A binder for this site on Endonuclease VII, from a tailed bacteriophage, had to deal with two kinds of chemistry at once. A helical stretch displayed tryptophan, tyrosine and valine among basic side chains, while a neighbouring loop offered mostly lysine and serine. The problem was to cover the greasy patches without stranding the polar groups around them.

The target sequence: MKICGSCKEEKPFDSFSKKSKSKDGYSSKCKICHNEYVRNIWYVKNKDRHIKSVNSYKKNNPNRVLSTRYGIEESIISEIMSVGKCEICESTFDLVFDHIHKTNEARGCLCRNCNTAIGMFGDTSEEIKAKLNGFMKYLEK

The starting design, an 87-residue minibinder: MSVEELEERNGVTEEERLLVEESALYYFFAKLAGKITEEQAKEAIRYYARLYLNVDVPDLQLPPDDWDAEDVVEDIMEQVRRAARAR

Predicted starting complex, target first:
Amino acid sequence: MKICGSCKEEKPFDSFSKKSKSKDGYSSKCKICHNEYVRNIWYVKNKDRHIKSVNSYKKNNPNRVLSTRYGIEESIISEIMSVGKCEICESTFDLVFDHIHKTNEARGCLCRNCNTAIGMFGDTSEEIKAKLNGFMKYLEK
Amino acid sequence: MSVEELEERNGVTEEERLLVEESALYYFFAKLAGKITEEQAKEAIRYYARLYLNVDVPDLQLPPDDWDAEDVVEDIMEQVRRAARAR
């Protein structure tokens, strides 16, 4: 039996969280009081801090984000993005990492507009080339 | 394995290690608070181990809900260190 330091009720030891570094091996709060603290105080207090920390890290480490998302070595992503301009239109604005969605294979550095446009035609080079060929024939009629 | 040895082997900073620890506790408590499922918590923690440390932990298991926060973090971080040594 142990007295909960929060609700002051006497309870069996199995009503307390295990705490390896405490004298008796158990937390001073019972599980009910601990769960109330987590739900109503800890989680609420720490949610915004967690989100800000994540967003800050991702902003400062964009190639880590891409590497994690696609399973591509960060050094490969860095080399591709070092082109510093869109490989289609040569714009230097709003550059993104282009990849084949089905395989996550790296493809190149594009501006967002070109990346969106090419994605409307398909995923693989074969799909995109077929659509572009059709578009060109239509315009040449 | 010591913290310094893990950082040398994986090229990780103390800041990135602490960010994984914070994320592990955050998502463990989010599950305990009923905000996410156990599988969602595991997926989130695996994601942040990859993001911050470049370590895959595919077999991550959460410690019991009745463990204190410090013991929870120590257990999860041992799993991360074990996975890091295996690569």

All structures were computed, and each change's effect was inferred from the predicted interface rather than measured. The binder's second and third helices lay against the target's helical surface, and the following loop and fourth helix met the target's Ser17 to Lys21. Each mutant was made from the best design so far, called the reference.

The first mutant combined E16D, F29K and R46K, and the call was that predicted binding went sharply down. No reliable complex emerged. The binder's Glu16 had hydrogen-bonded to the target's Tyr57, Phe29 had covered the target's Val38 and Trp42, and Arg46 had no stable partner. With all three changed together, the cause could not be assigned.

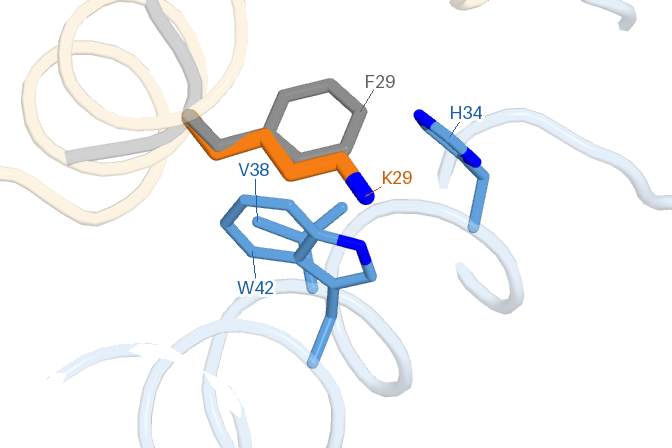
F29K, laid onto the earlier design's pose near His34, Val38 and Trp42, with the old side chain gray, the new one orange and the target's residues blue. Throughout, dashed lines are the polar contacts of just the one model drawn; some don't hold up in repeat predictions, and the text doesn't count them.

For predicted binding, Y27R with Y48N was harmful. The binder's Tyr27 had hydrogen-bonded to the target's His50, and Tyr48 had rested on the target's Val54. Neither replacement kept a steady contact, and the binder's Tyr47 and Leu51 let go of the target's Lys58. A new salt bridge from Glu22 to the target's Arg49 apparently could not make up for this.

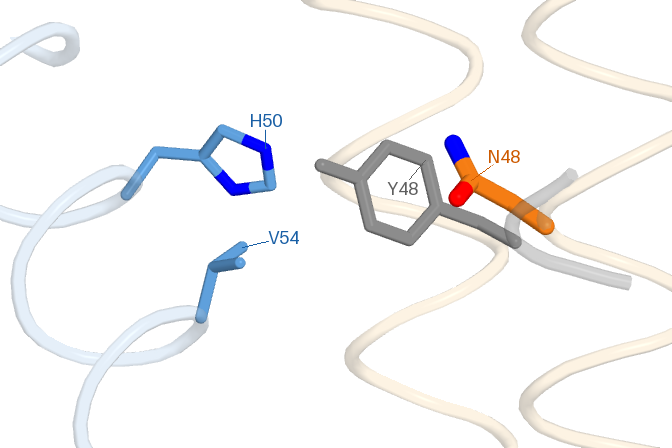
Y48N beside the target's His50 and Val54.

Y26R with L32E was computed to be strongly unfavorable, leaving no convincing bound arrangement. The binder's Tyr26 had nestled among the target's Trp42, Tyr43, Lys47 and His50, while Leu32 had touched the target's Val38. Both mutations put charge where there had been nonpolar contact, and the arginine may also have been repelled by that lysine.

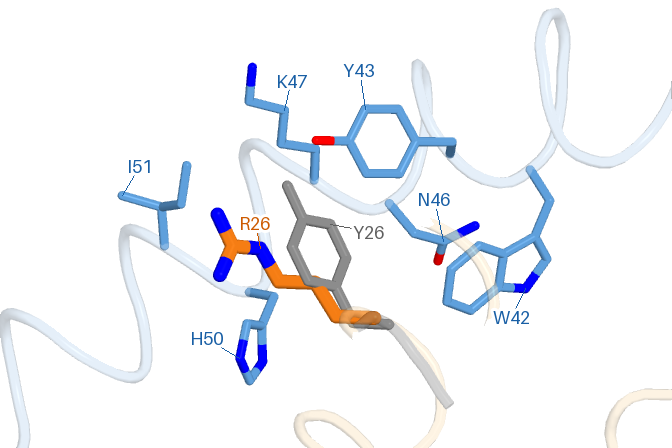
Y26R among the target's Trp42, Tyr43, Lys47 and His50.

Applied to the reference, F29D, L51I and E74D heavily disfavored predicted binding. The complex became too uncertain to read. Aspartate was probably a poor cover for the target's Val38 and Trp42. Isoleucine branches closer to the backbone than Leu51, which had fitted among the target's Tyr57, Lys58, Val65 and Thr68, and shortening Glu74 may have strained its salt bridge to the target's Lys21.

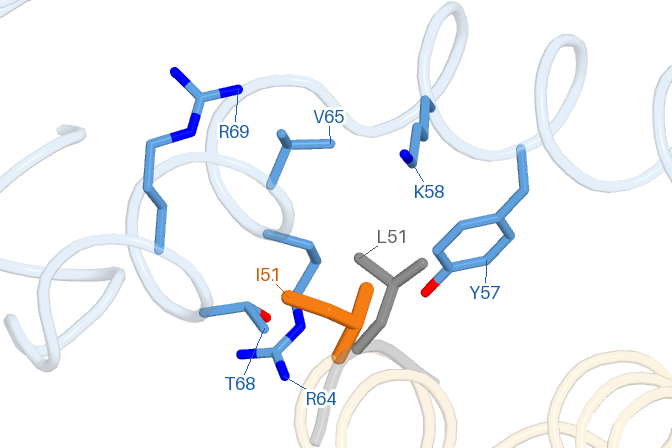
L51I, laid onto the earlier design's pose near the target's Tyr57, Lys58, Val65 and Thr68.

With Y26L, Y47F and W67M, the forecast for binding was far down, and no placement was trustworthy. Leucine removed the flat ring facing the target's Trp42 and Tyr43. Phenylalanine lacked the hydroxyl that had let the binder's Tyr47 hydrogen-bond to the target's Lys58. Trp67 had only grazed the target's Ser17 and Lys18, making the other two mutations the more obvious suspects.

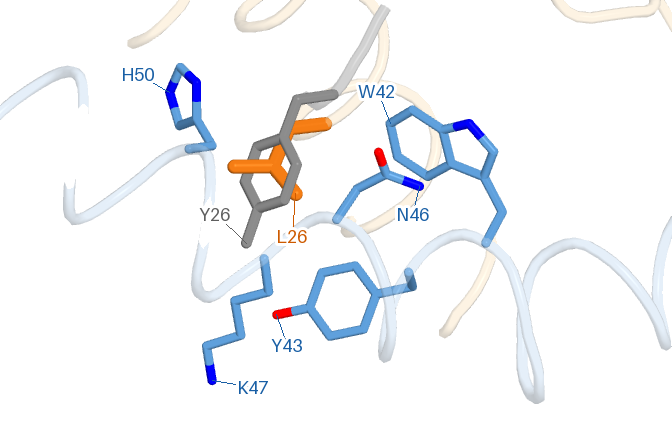
Y26L beside the target's Trp42, Tyr43, Lys47 and His50.

Y47Q with E74F was very harmful to modelled binding, which settled into no dependable geometry. Glutamine can form hydrogen bonds, but lacks the ring that the binder's Tyr47 had laid against the target's Lys58 and Thr68. Phenylalanine at position 74 could not pair with the charge of the target's Lys21.

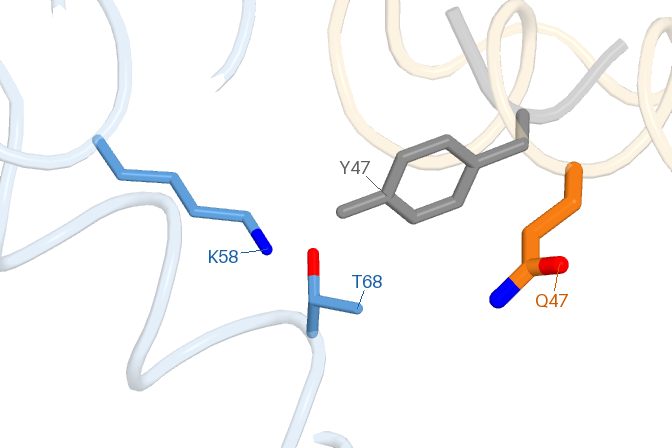
Y47Q near the target's Lys58 and Thr68.

Y26F with F29K came out favorable in the prediction. The binder's Phe26 gave up the hydrogen bond to the target's Tyr43, but kept its other contacts and reached the target's Asn46. Lys29 still lay across the target's Val38 and Trp42, presumably using its hydrocarbon stem. The binder's Leu32 and Asp66 lost some contacts. Neither mutation could be credited alone, but both were carried forward in the new reference.

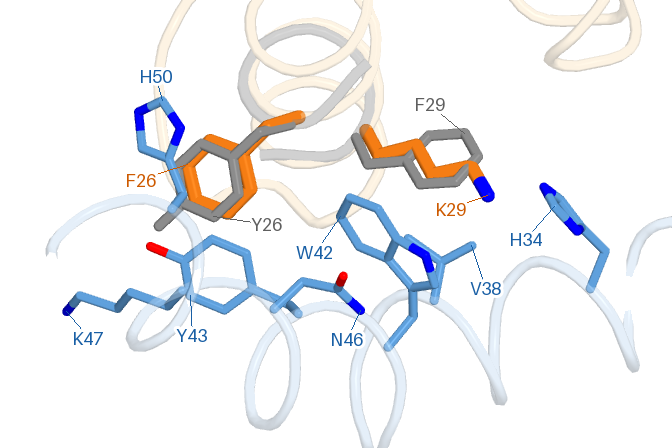
Y26F and F29K along the target's Val38, Trp42, Tyr43, Asn46 and His50.

Added to this reference, Y52F and W67Y disfavored computed binding. The binder's Phe52 still leaned on the target's Tyr57, but Tyr67 lost even the light touch that tryptophan had made with the target's loop. Farther away, hydrogen bonds from Glu22 to the target's His50 and from Tyr47 to the target's Lys58 disappeared, as did Leu25's contact with the target's Trp42.

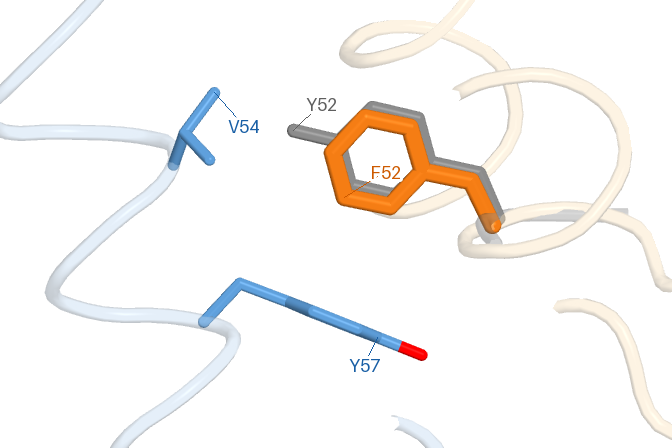
Y52F beside the target's Val54 and Tyr57.

For E16D, K42R and Y52F, the prediction was flat, and the reference stayed. The binder's shorter Asp16 lost its hydrogen bond to the target's Tyr57 and only brushed the ring, while Phe52 maintained contact. Position 42 had no regular partner before or after. The bonds from Glu22 and Tyr47 vanished again, so losing them did not necessarily bring a net penalty.

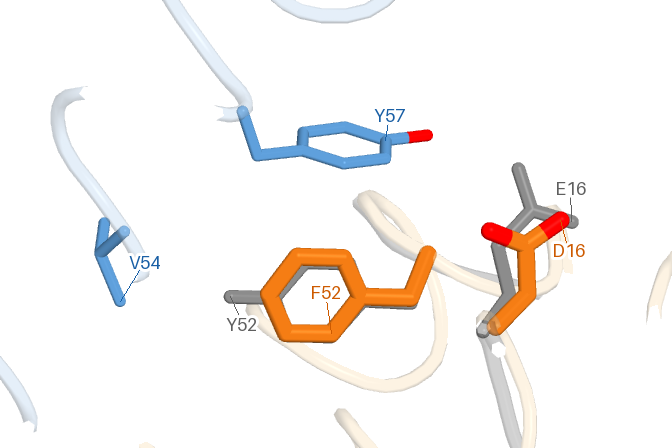
Y52F and E16D near the target's Val54 and Tyr57.

In the model, K35E with Y52F was harmful to binding. The binder's Glu35 touched the target's Tyr43 as lysine had, and Phe52 stayed on the target's Tyr57. Glu22 traded the target's His50 for Arg49, and the other losses matched those of the previous mutant. The contacts therefore explained little, though the charge reversal was a plausible cause.

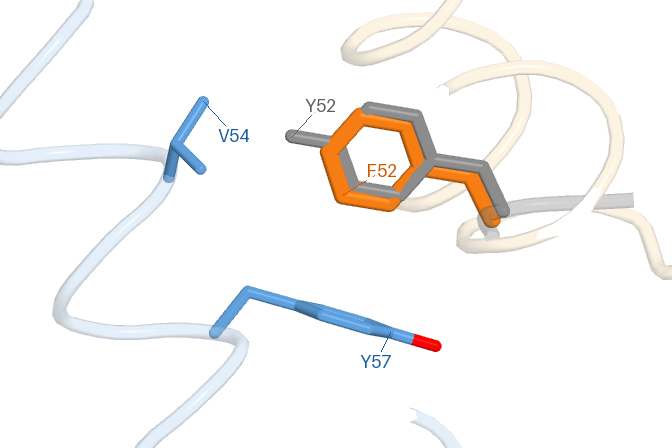
Y52F with the target's Val54 and Tyr57.

The pairing of Y47W and Y52L was predicted to be unfavorable. The binder's Trp47 kept the target's Thr68 but lost both the packing and the hydrogen bond with Lys58, suggesting that a larger ring was no substitute for a well-placed hydroxyl. Leu52 still reached the target's Tyr57. Polar contacts gained by the binder's Arg50 and Asp66 came with losses at Glu22, Tyr48 and Asn54.

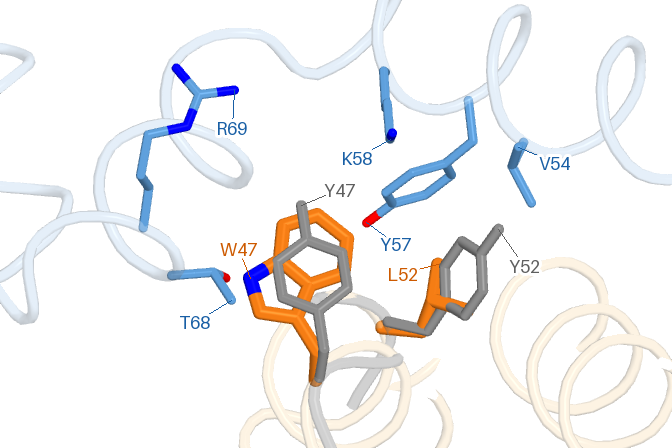
Y47W and Y52L near the target's Tyr57, Lys58 and Thr68.

Together, K35E, L53F and W67Y strongly disfavored predicted binding, yielding no credible complex. The binder's Lys35 had rested on the target's Tyr43, Trp67 had skimmed the target's loop, and Leu53 had made no lasting contact. Such modest contacts did not account for so large a drop.

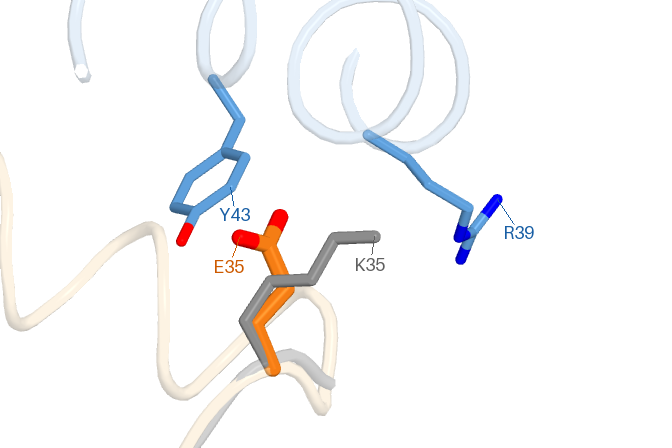
K35E, laid onto the earlier design's pose near the target's Arg39 and Tyr43.

For L53F and W67Y alone, the computed verdict was that binding went down. The binder's Phe53 found no partner, Tyr67 just reached the target's Lys18, and Asp68 lost its backbone hydrogen bond to that lysine. Still, the complex held together. Since only K35E separated this mutant from the previous one, that reversal appeared costly here, perhaps because a lysine suits the face of the target's Tyr43 ring better than a carboxylate does.

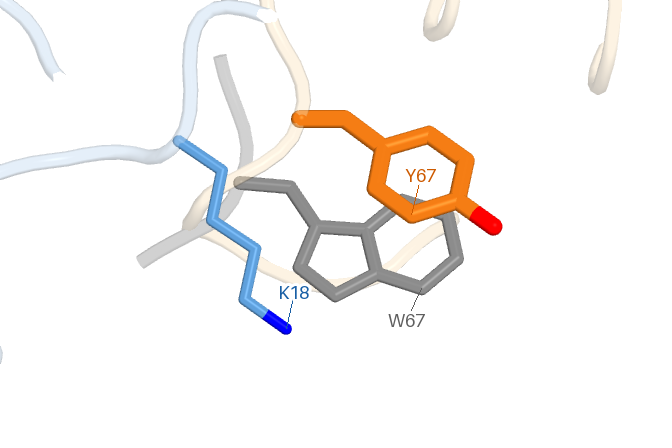
W67Y next to the target's Lys18.

The combination of E16D, Y27V and Y52F was beneficial to predicted binding. The binder's Asp16 skimmed the target's Tyr57 and Phe52 stayed against it. Val27 withdrew from the target's His50, and Glu22 lost its bond there, but Tyr48 formed a new hydrogen bond to that histidine. The earlier neutral mutant had K42R in place of Y27V, which hinted that the smaller residue helped, possibly by making room for Tyr48. All three mutations passed into the new reference.

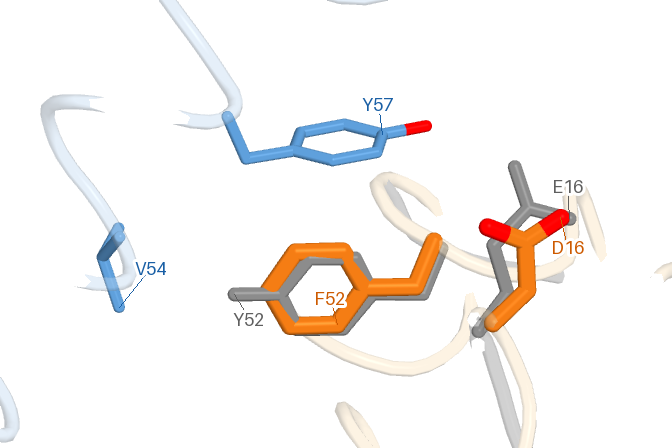
Y52F and E16D alongside the target's Val54 and Tyr57.

L25V, A30P and E70R proved highly unfavorable in the calculation, with no well-defined docking. The binder's Leu25 had only lightly met the target's Trp42, but Ala30 had sat against the target's Tyr43, and proline could have distorted that helix. Arg70 also replaced a salt bridge to the target's Lys21 with a pair of like charges.

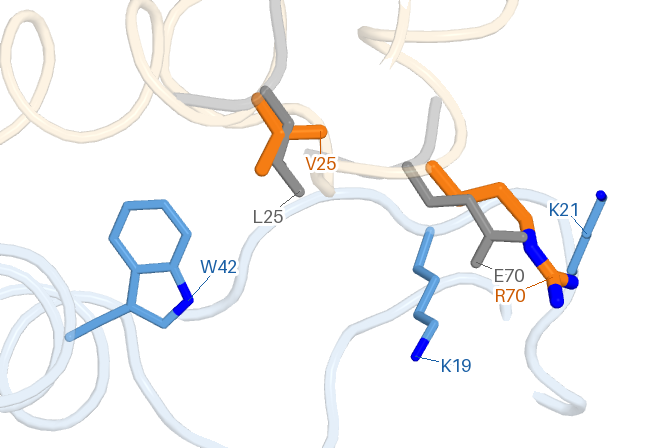
E70R and L25V, laid onto the earlier design's pose near the target's Lys19, Lys21 and Trp42.

Introduced into the reference, F26L, L51I and E70K greatly disfavored modelled binding, and the binder's position became uncertain. They removed the ring beside the target's Trp42 and Tyr43, reshaped the side chain facing the target's Tyr57 and Val65, and set a positive charge by the target's Lys21. Any of these might have been enough.

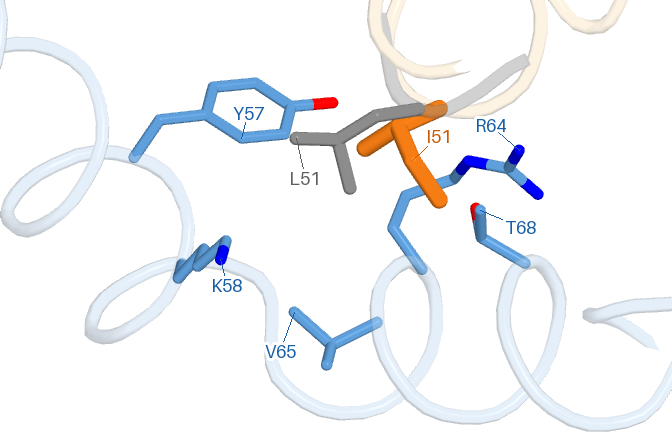
L51I, laid onto the earlier design's pose among the target's Tyr57, Lys58, Arg64, Val65 and Thr68.

The call for F26Y with L32V was a steep fall in expected binding, without a reliable complex. The binder's Leu32 had been marginal against the target's His34, Asn35 and Val38, and tyrosine had been accommodated at position 26 in the starting design. The restored hydroxyl may have fitted the altered interface poorly, or valine may have weakened the helix, but the contacts gave no answer.

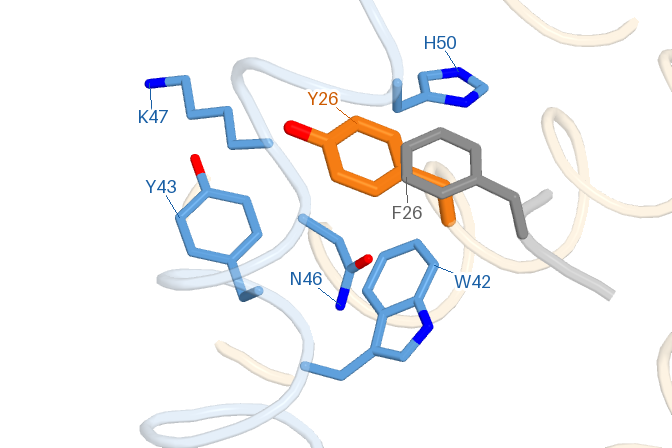
F26Y among the target's Trp42, Tyr43, Asn46, Lys47 and His50.

For computed binding, L51Q with E74W was severely harmful, and no bound geometry could be trusted. Glutamine put a polar amide where the binder's leucine had filled the space by the target's Tyr57 and Val65. Tryptophan removed the acid that had paired with the target's Lys21.

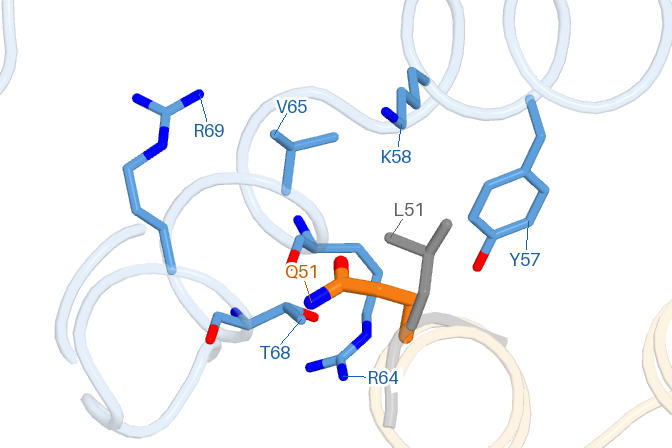
L51Q, laid onto the earlier design's pose near the target's Tyr57, Lys58, Val65 and Thr68.

F26H, Y47W and R50I were predicted to be deeply unfavorable, again giving no convincing complex. Histidine offered the target's Trp42 and Tyr43 a smaller, more polar ring, and Y47W had previously coincided with losing the target's Lys58. The binder's Arg50 had bonded to the target's Arg64 through its backbone, so isoleucine need not have broken that link directly.

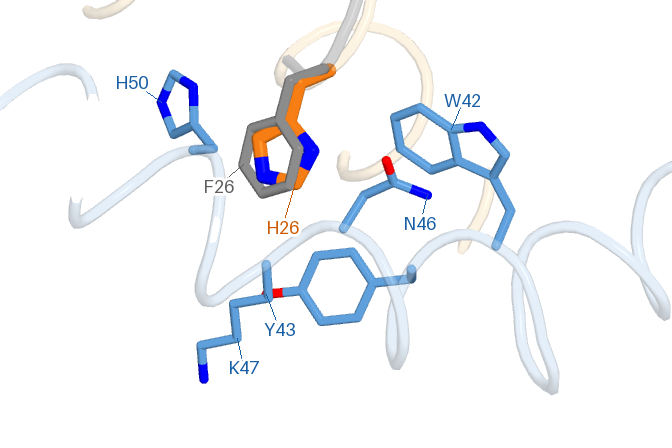
F26H, laid onto the earlier design's pose beside the target's Trp42, Tyr43, Lys47 and His50.

The best design overall carried E16D, Y26F, Y27V, F29K and Y52F. Its interface was modelled with confidence, and its predicted binding was far better than that of the start.

Its sequence: MSVEELEERNGVTEEDRLLVEESALFVFKAKLAGKITEEQAKEAIRYYARLFLNVDVPDLQLPPDDWDAEDVVEDIMEQVRRAARAR

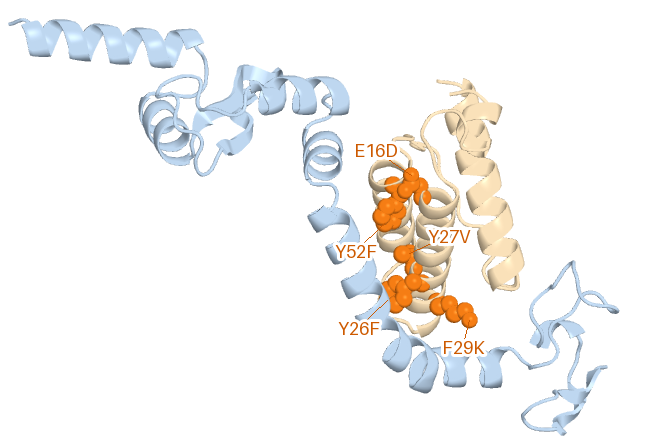
The whole final complex, with the target pale blue, the binder pale orange and the side chains that differ from the start as orange spheres.

Because mutations came in groups, the lessons were patterns more than proofs. On the binder's second helix, the predictions favored phenylalanine at position 26 against the target's Trp42, Tyr43, Lys47 and His50. They accepted lysine's long stem at 29 over the target's Val38 and Trp42, and a small valine at 27. Ala30 and Lys35 remained against the target's Tyr43.

On the third helix, they favored tyrosines at 47 and 48, whose rings and hydroxyls served the target's Lys58 and His50 respectively. Leucine at 51 fitted among the target's Tyr57, Lys58, Val65 and Thr68, with phenylalanine at 52 adding cover for Tyr57. At the target's basic loop, the preferred design kept backbone bonds from Asp66 and Asp68 to Lys18, hydrogen bonds from Asp71 to Ser20, and salt bridges from Glu70 and Glu74 to Lys21.

The predictions argued against combinations that put a nonaromatic or more polar side chain at 26, replaced Tyr47, Leu51 or Trp67, made position 35 acidic, placed proline in the second helix, or disturbed the glutamates facing the target's Lys21. Overall, they favored closely fitted rings and hydrocarbon along the target's helices, with acids facing its lysine-rich loop.